# Designing a nanobody against an Actinomycetes nucleic acid-binding protein

The target is a nucleic acid-binding protein from Actinomycetes.

Target sequence: MTRFVIGADVAFRLAAERSAVDAGHQLVAPTLLRSQLLTQLYQAVRRGELTKKEADGRLDYVRSLRIRLLGDRVLQAVAWRIADQLGWPDTYDAEYVALTQLQADAFVTLDTALADAVRDLVTVAPYDALS

Starting nanobody, numbered sequentially along the chain: QVQLQESGGGLVQAGGSLRLSCAASGNISSFNVIGWYRQAPGKEREFVAGIIIGEIFYADSVKGRFTISRDNAKNTVYLQMNSLKPEDTAVYYCAARRSGGSPPYWGQGTQVTVSS

Co-folded model of the target and the binder:
């Protein structure tokens, strides 16, 4: 049983493809994921890339993945530490990395620059590790 | 490969103290995460205290009562637990993550039981 933190990009891709996640895996993300996914879907609708009905369906699919959403004072504090250590301009990505350090085995992201930046802090797994 | 071995658990009355130790088989100064988790029956494993990228963090439920420390020369991390409450009853696990992106390593756990 492997616990993965997934980025918003990964959640978006799973919803777009309707990809299955192996039942032996647990998915975890910061509560920030909800806002990031919602905004990305809204923007896709505004650009004409999706209808609202299609966006609603993708939101429903993400809910069906049973992603455990976590956020507490310790997560916030560790995210601040990571962002400061890496010299980042904000804490958004650091929340995912912090949650990986605190609660998970590996981090899954499609962002290769992010993956490279955090390899010293966490294990990074490829997208296909989810299936 | 890192092996972690917890010790110091036991039965103690409420208000008492225990000191847990976690001995590591590797060079503990190479860890960017090392700390303590606990799991009570029927509950999720939760973070207790840790040294993460050189800073100490505590869960709210233990702050002010528990103190984490380490001795790099002995490759050992300690959890001093004071003012223990029945709600602190759990199996306590030591966990660590090396620099360089390793998966986490877990100890076998040590039982702490706080009687009222």
């Amino acid at each position: 049983m492997t616990r993965f933190v997934i980025g918003a990009d990964v959640a978006f891709r799973l919803a777009a493809e309707r990809s299955a996640v192996d039942a032996g895996h647990q998915l975890v993300a910061p509560t920030l994921l909800r806002s990031q996914l919602l905004t990305q879907l809204y923007q896709a609708v505004r650009r004409g890339e999706l209808t609202k009905k299609e966006a609603d369906g993708r939101l429903d699919y993400v809910r069906s993945l049973r992603i455990r959403l976590l956020g507490d004072r310790v997560l916030q504090a560790v995210a601040w530490r990571i962002a400061d250590q890496l010299g980042w301009p904000d804490t958004y990505d650091a929340e995912y990395v912090a949650l990986t350090q605190l609660q998970a085995d590996a981090f899954v992201t499609l962002d290769t620059a992010l993956a490279d930046a955090v390899r010293d802090l966490v294990t990074v797994a490829p997208y296909d590790a989810l299936s | 490969q890192v092996q972690l071995q917890e010790s110091g658990g036991g039965l103690v009355q409420a208000g008492g103290s225990l000191r847990l130790s976690c001995a590591a088989s590797g060079n503990i100064s190479s860890f960017n995460v090392i700390g303590w988790y606990r799991q009570a029956p029927g509950k999720e494993r939760e973070f207790v205290a840790g040294i993460i990228i050189g800073e100490i963090f505590y869960a709210d439920s233990v702050k002010g009562r528990f103190t984490i420390s380490r001795d790099n020369a002995k490759n050992t991390v300690y959890l001093q637990m004071n003012s223990l409450k029945p709600e602190d009853t759990a199996v306590y696990y030591c966990a660590a993550r090396r620099s360089g992106g390793s998966p986490p390593y877990w100890g076998q756990g040590t039982q702490v039981t706080v009687s009222s």

All structures and effects on binding described here are computed predictions, not laboratory measurements.

## CDR1 and CDR3 around the target's Asp120

Q: The binder's Asn32, in CDR1, hydrogen-bonds to the backbone of the target's Asp120. Does N32V improve or worsen predicted binding?

A: It improves it. Val32 gives up the hydrogen bond and only grazes the target's Gln101, Asp120 and Leu121. A small nonpolar side chain may suit the surroundings of Leu121, though such light contacts do not fully explain the gain. This variant becomes the parent, the design on which further changes are made.

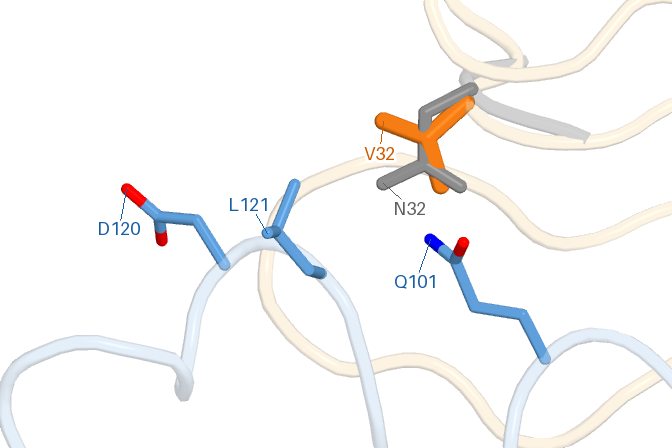
N32V is shown with the old side chain in gray, the new one in orange, and the target's Gln101, Asp120 and Leu121 in blue. The close-ups each come from a single predicted structure, whose polar contacts are dashed; the description keeps to bonds found in a majority of the models.

Q: The binder's Val33 rests against the target's Gln101, while Ser99 in CDR3 brushes the target's Asp120. In the model, does V33K/S99R tighten or loosen the complex?

A: It tightens the modelled complex. Lys33 hydrogen-bonds to the Gln101 backbone, Arg99 lies against Asp120 in a salt bridge, and the binder's Gly100 backbone gains a hydrogen bond to Asp120. Pairing opposite charges plausibly helps, but neither change can be credited alone. Both carry forward.

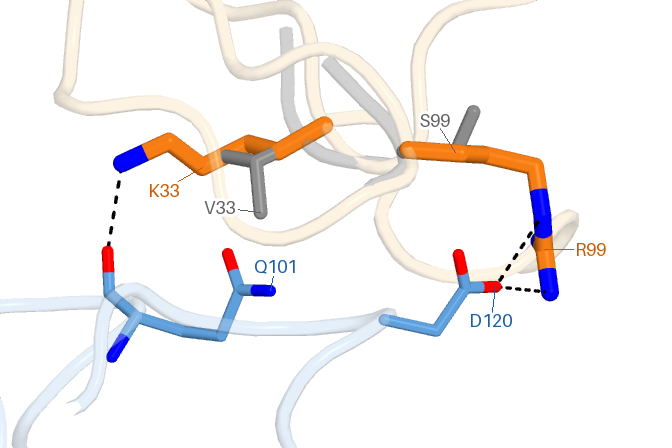
V33K/S99R is shown with the target's Gln101 and Asp120.

Q: In the parent, Val32 now sits against the target's Leu121, and Arg99 pairs with the target's Asp120. Would V32F/R99G be expected to strengthen the binder's grip?

A: No, the predicted grip is far weaker, and the model cannot place the binder reliably. Phenylalanine may be too bulky, and glycine cannot form the salt bridge, so either could be responsible. The parent stays.

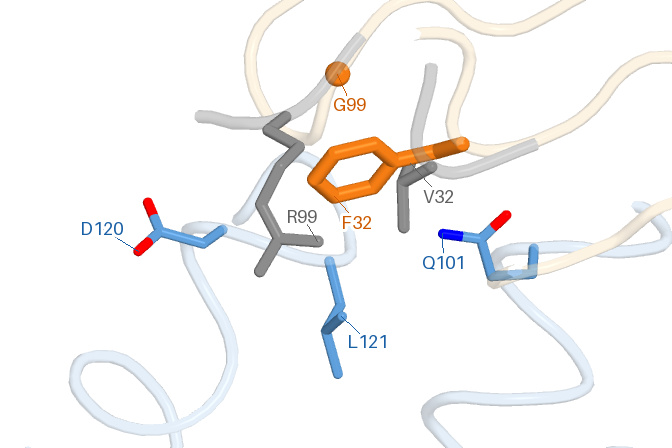
V32F/R99G is shown with the target's Gln101, Asp120 and Leu121.

## CDR2 and the tip of CDR3

Q: In CDR2, Ile53 lies against the target's Arg81, Gln85 and Leu121, and its backbone hydrogen-bonds to Arg81. Would I53V be a predicted step backward?

A: Yes, a large one, and the change is dropped. Val53 touches the target's Arg81, Ile82 and Gln85, and its backbone bond moves to Gln85. Elsewhere, the binder's Tyr37 and Phe57 lose their packing against the target's Leu102 and Arg81, respectively, and its Glu44 loses a salt bridge to the target's Arg3. The shorter side chain may let the whole binder settle differently.

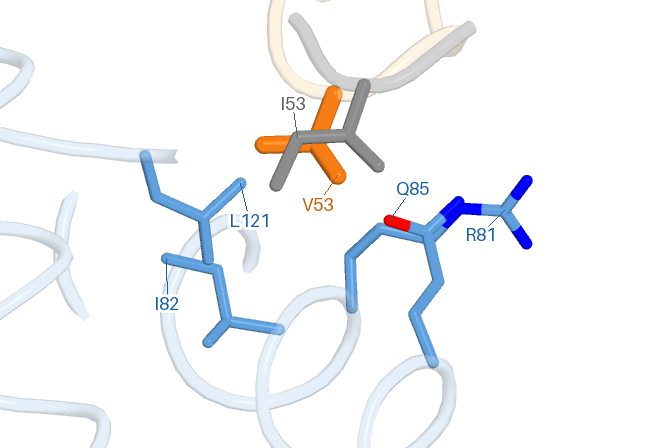
I53V is shown with the target's Arg81, Ile82, Gln85 and Leu121.

Q: Through their backbones, Tyr58 in CDR2 hydrogen-bonds to the target's Arg73, and Gly101 in CDR3 to the target's Arg119 and Thr123. Say we introduce Y58F/G101F. Gain, loss, or no real change in predicted binding?

A: A large loss, so the parent stands. Phe58 only skims the target's Val74, and Phe101 leans on Arg119 without glycine's hydrogen bonds. The binder's Arg99 salt bridge and a Gly100 bond to the target's Asp120 disappear, as does its Asp60 packing against Arg73. A bulky ring may distort CDR3, although the two changes are not separated.

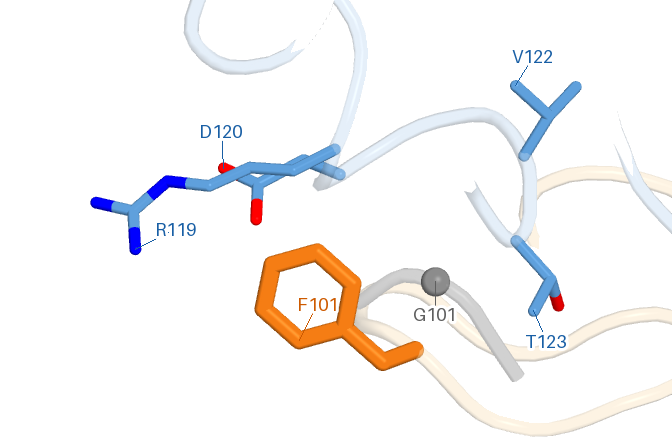
G101F is shown with the target's Arg119, Asp120, Val122 and Thr123.

Q: The binder's Ile53 spans the target's Arg81, Gln85 and Leu121. Can you tell whether I53F improves or worsens computed binding?

A: It worsens it greatly and is not kept. Yet Phe53 retains those neighbors and the backbone bond to Arg81, and also reaches the target's Ile82. The binder's Gly101 even gains a backbone bond to the target's Asp120. The contacts do not explain this loss.

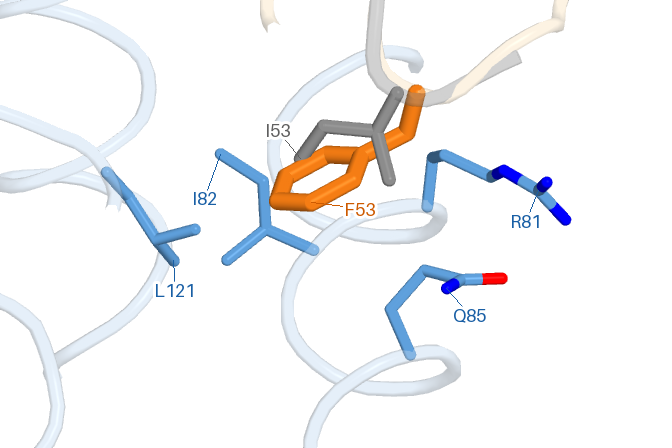
I53F is shown with the target's Arg81, Ile82, Gln85 and Leu121.

Q: Glu55 in CDR2 lies along the target's Arg81 and forms a salt bridge with it. Does E55F tighten or loosen the modelled complex?

A: It loosens it severely, and no dependable bound arrangement emerges. Phenylalanine cannot balance arginine's positive charge, which suggests that the salt bridge is an important anchor. Glu55 stays.

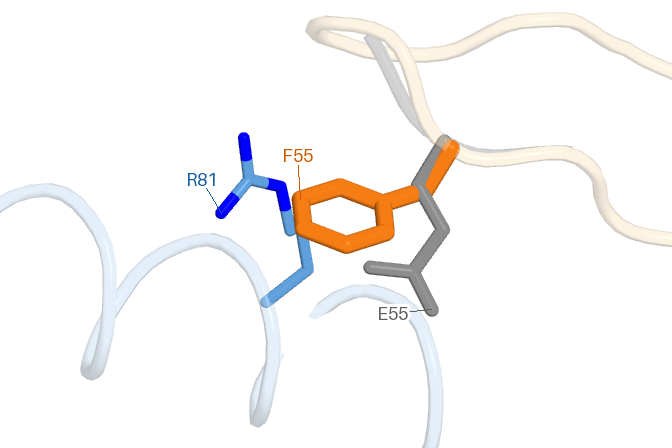
E55F is overlaid on the parent's pose beside the target's Arg81.

## CDR1 and CDR2 against the target's helices

Q: The binder's Val32 and Ile53 both touch the target's Leu121, and Ile53 also meets the target's Arg81 and Gln85. Would V32L/I53F strengthen the predicted grip?

A: No, it weakens it sharply, and neither change is kept. Both new residues still touch Leu121, while Phe53 holds Arg81 and trades Gln85 for the target's Ile82 and Gln101. The binder gains a backbone bond from Gly101 to the target's Asp120, but loses its Arg99 salt bridge and some packing by Phe57 and Asp60. Crowding is possible, but I53F fares badly alone, so Leu32 need not be at fault.

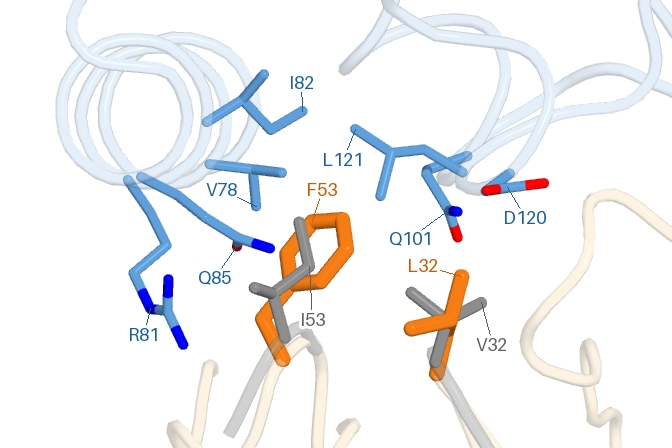
V32L/I53F is shown with target residues including Arg81, Ile82, Gln85, Gln101 and Leu121.

Q: Lys33 in CDR1 hydrogen-bonds to the backbone of the target's Gln101. Would K33S be a step backward in the model?

A: No, it is a predicted step forward. Ser33 hydrogen-bonds to the Gln101 side chain instead. A short hydroxyl-bearing residue may supply a polar partner without the cost of confining a long, charged lysine. K33S joins N32V and S99R in the parent.

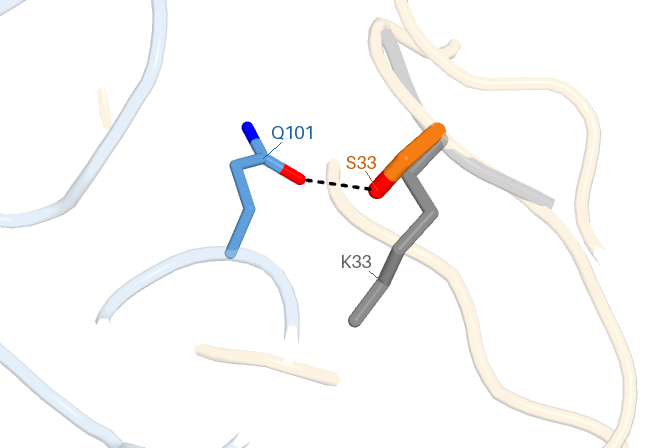
K33S is shown with the target's Gln101.

Q: Phe57 in CDR2 covers the target's Ala77, Val78 and Arg81, while Arg98 in CDR3 hardly reaches the target's Asp120. Say we make F57Q/R98Y. Gain, loss, or no real change in computed binding?

A: A large loss, with no trustworthy placement of the binder. Exchanging an aromatic ring for polar glutamine probably leaves a nonpolar patch poorly covered, though Tyr98 may contribute too. The parent is retained.

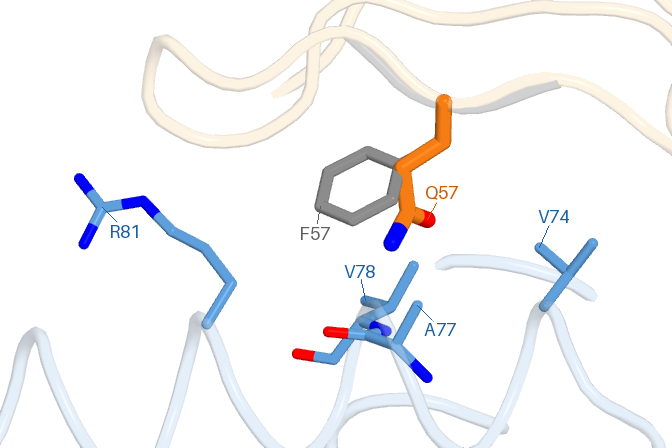
F57Q is overlaid on the parent's pose beside the target's Val74, Ala77, Val78 and Arg81.

Q: Ile52 in CDR2 presses against the target's Val78. Is I52E predicted to improve or worsen binding?

A: It makes predicted binding far worse and leaves the binder's position uncertain. A charged carboxylate would probably have to shed water against valine, which offers no polar partner in return. Ile52 stays.

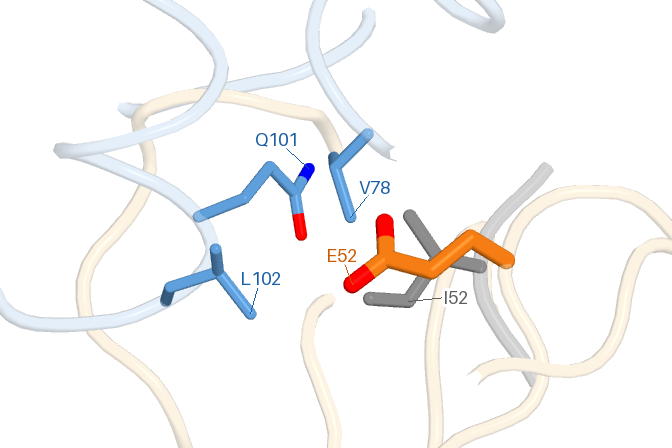
I52E is overlaid on the parent's pose beside the target's Val78, Gln101 and Leu102.

Q: The binder's Ser33 hydrogen-bonds to the target's Gln101, and its Phe57 covers the target's Ala77, Val78 and Arg81. In the model, does S33T/F57I tighten or loosen the complex?

A: It loosens it greatly, so both changes are dropped. Thr33 only grazes Gln101, and Ile57 keeps Ala77 and Val78 but misses Arg81. The binder also loses its Glu55 salt bridge to Arg81 and its Val32 contact with the target's Leu121. The ring may help position Arg81 for that bridge, but the effect of Thr33 cannot be separated out.

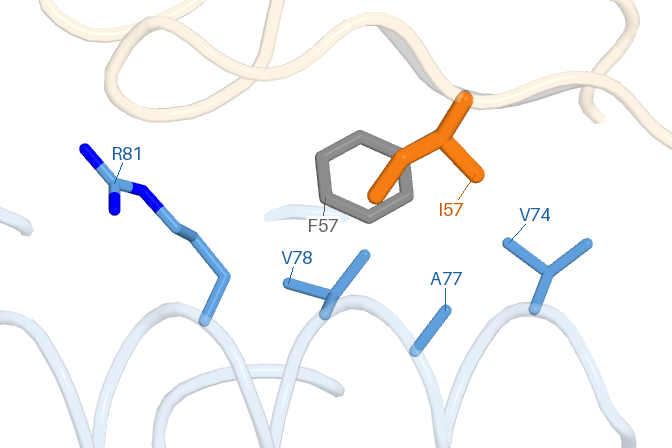
F57I is shown with the target's Val74, Ala77, Val78 and Arg81.

## Along CDR3 and CDR2

Q: The backbone of the binder's Gly101 hydrogen-bonds to the target's Arg119 and Thr123. Would G101R be expected to strengthen the grip?

A: No, the predicted grip weakens, and glycine stays. Arg101 keeps the Thr123 bond but loses the one to Arg119. Although the binder's Arg97 gains contact with the target's Gln101, its Gly100 stops bonding to the target's Asp120, and its Pro104 loses packing against the target's Asp105. Glycine's small size and flexibility probably let this loop lie close to the target.

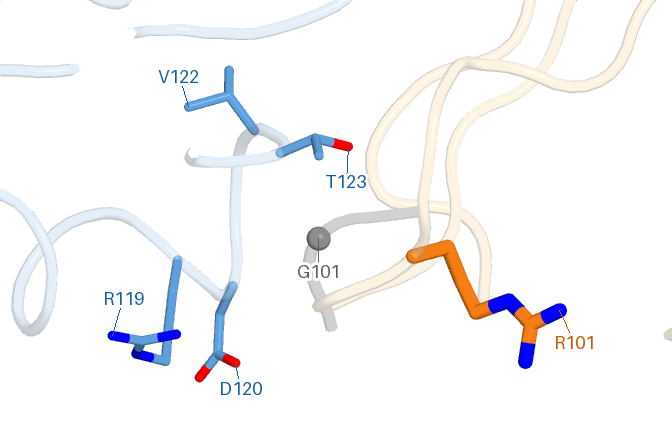
G101R is shown with the target's Arg119, Asp120, Val122 and Thr123.

Q: In this parent, Ile53 touches the target's Arg81, Ile82, Gln85 and Leu121, with a backbone bond to Arg81. Would I53E set predicted binding back?

A: No, it is more like standing still. Glu53 keeps the backbone bond, lies against Arg81 and Gln85, and adds a hydrogen bond to Gln85. That bond may offset the lost packing against Ile82 and Leu121, and between the binder's Asp60 and the target's Arg73. The parent keeps Ile53.

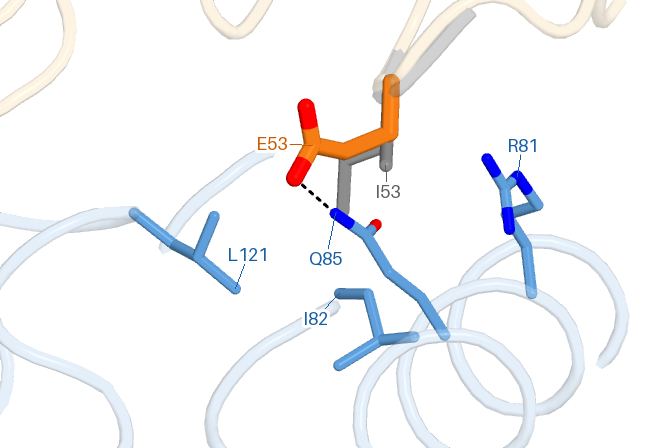
I53E is shown with the target's Arg81, Ile82, Gln85 and Leu121.

Q: The binder's Arg98 makes only glancing contact with the target's Asp120. Say we introduce R98F. Gain, loss, or no real change in predicted binding?

A: No real change, and the parent stays. Phe98 is just as marginal to the interface, so this side chain probably matters little. That points to F57Q as the likelier problem in F57Q/R98Y, although tyrosine itself is not tested alone.

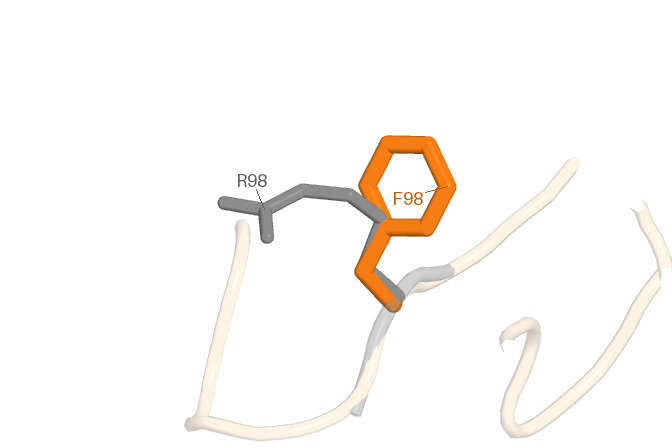
R98F is shown with no target residue close enough to draw.

## The whole interface

The best design carries N32V/K33S/S99R relative to the successive parents, which amounts to N32V/V33S/S99R from the start. It is predicted to bind far better than the starting nanobody, and its interface is modelled with confidence.

Final sequence: QVQLQESGGGLVQAGGSLRLSCAASGNISSFVSIGWYRQAPGKEREFVAGIIIGEIFYADSVKGRFTISRDNAKNTVYLQMNSLKPEDTAVYYCAARRRGGSPPYWGQGTQVTVSS

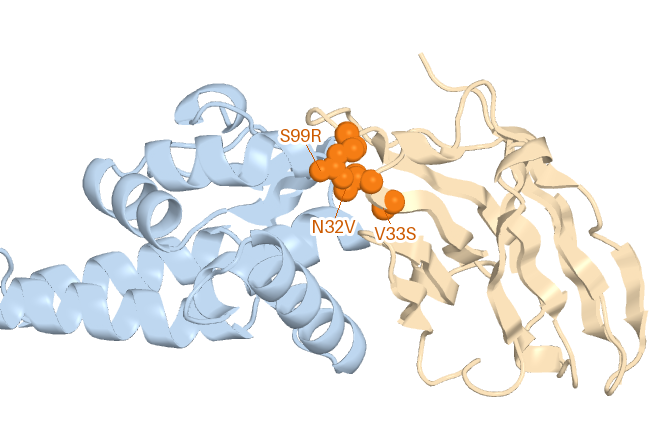
The final complex is shown with the target in pale blue, the binder in pale orange, and the side chains changed by N32V/V33S/S99R as orange spheres.

In CDR1, the predictions favor compact side chains: nonpolar Val32 beside the target's Leu121, and hydrogen-bonding Ser33 at the target's Gln101. In CDR2, they favor hydrophobic Ile52 and aromatic Phe57 around the target's Val78, with acidic Glu55 pairing with the target's Arg81. Binder position 53 accepts isoleucine or glutamate but fares badly with valine or phenylalanine, so hydrophobicity alone is a poor guide there.

In CDR3, the favored design sets positive Arg99 against the target's Asp120 and uses the backbone of Gly100, Gly101 and Ser102 for hydrogen bonds, while position 98 appears tolerant. Other modelled contacts are untested by any change: the binder's Tyr37 and Phe47 meet the target's Leu102, its Glu44 and Asp60 pair with target arginines, and its Arg97 bonds to the target's backbone.

The predictions argue against a negative charge at binder position 52, removing the charge at 55, and bulk at 101. Less certainly, because the evidence comes from paired changes, they also discourage enlarging Val32 or giving up the ring of Phe57.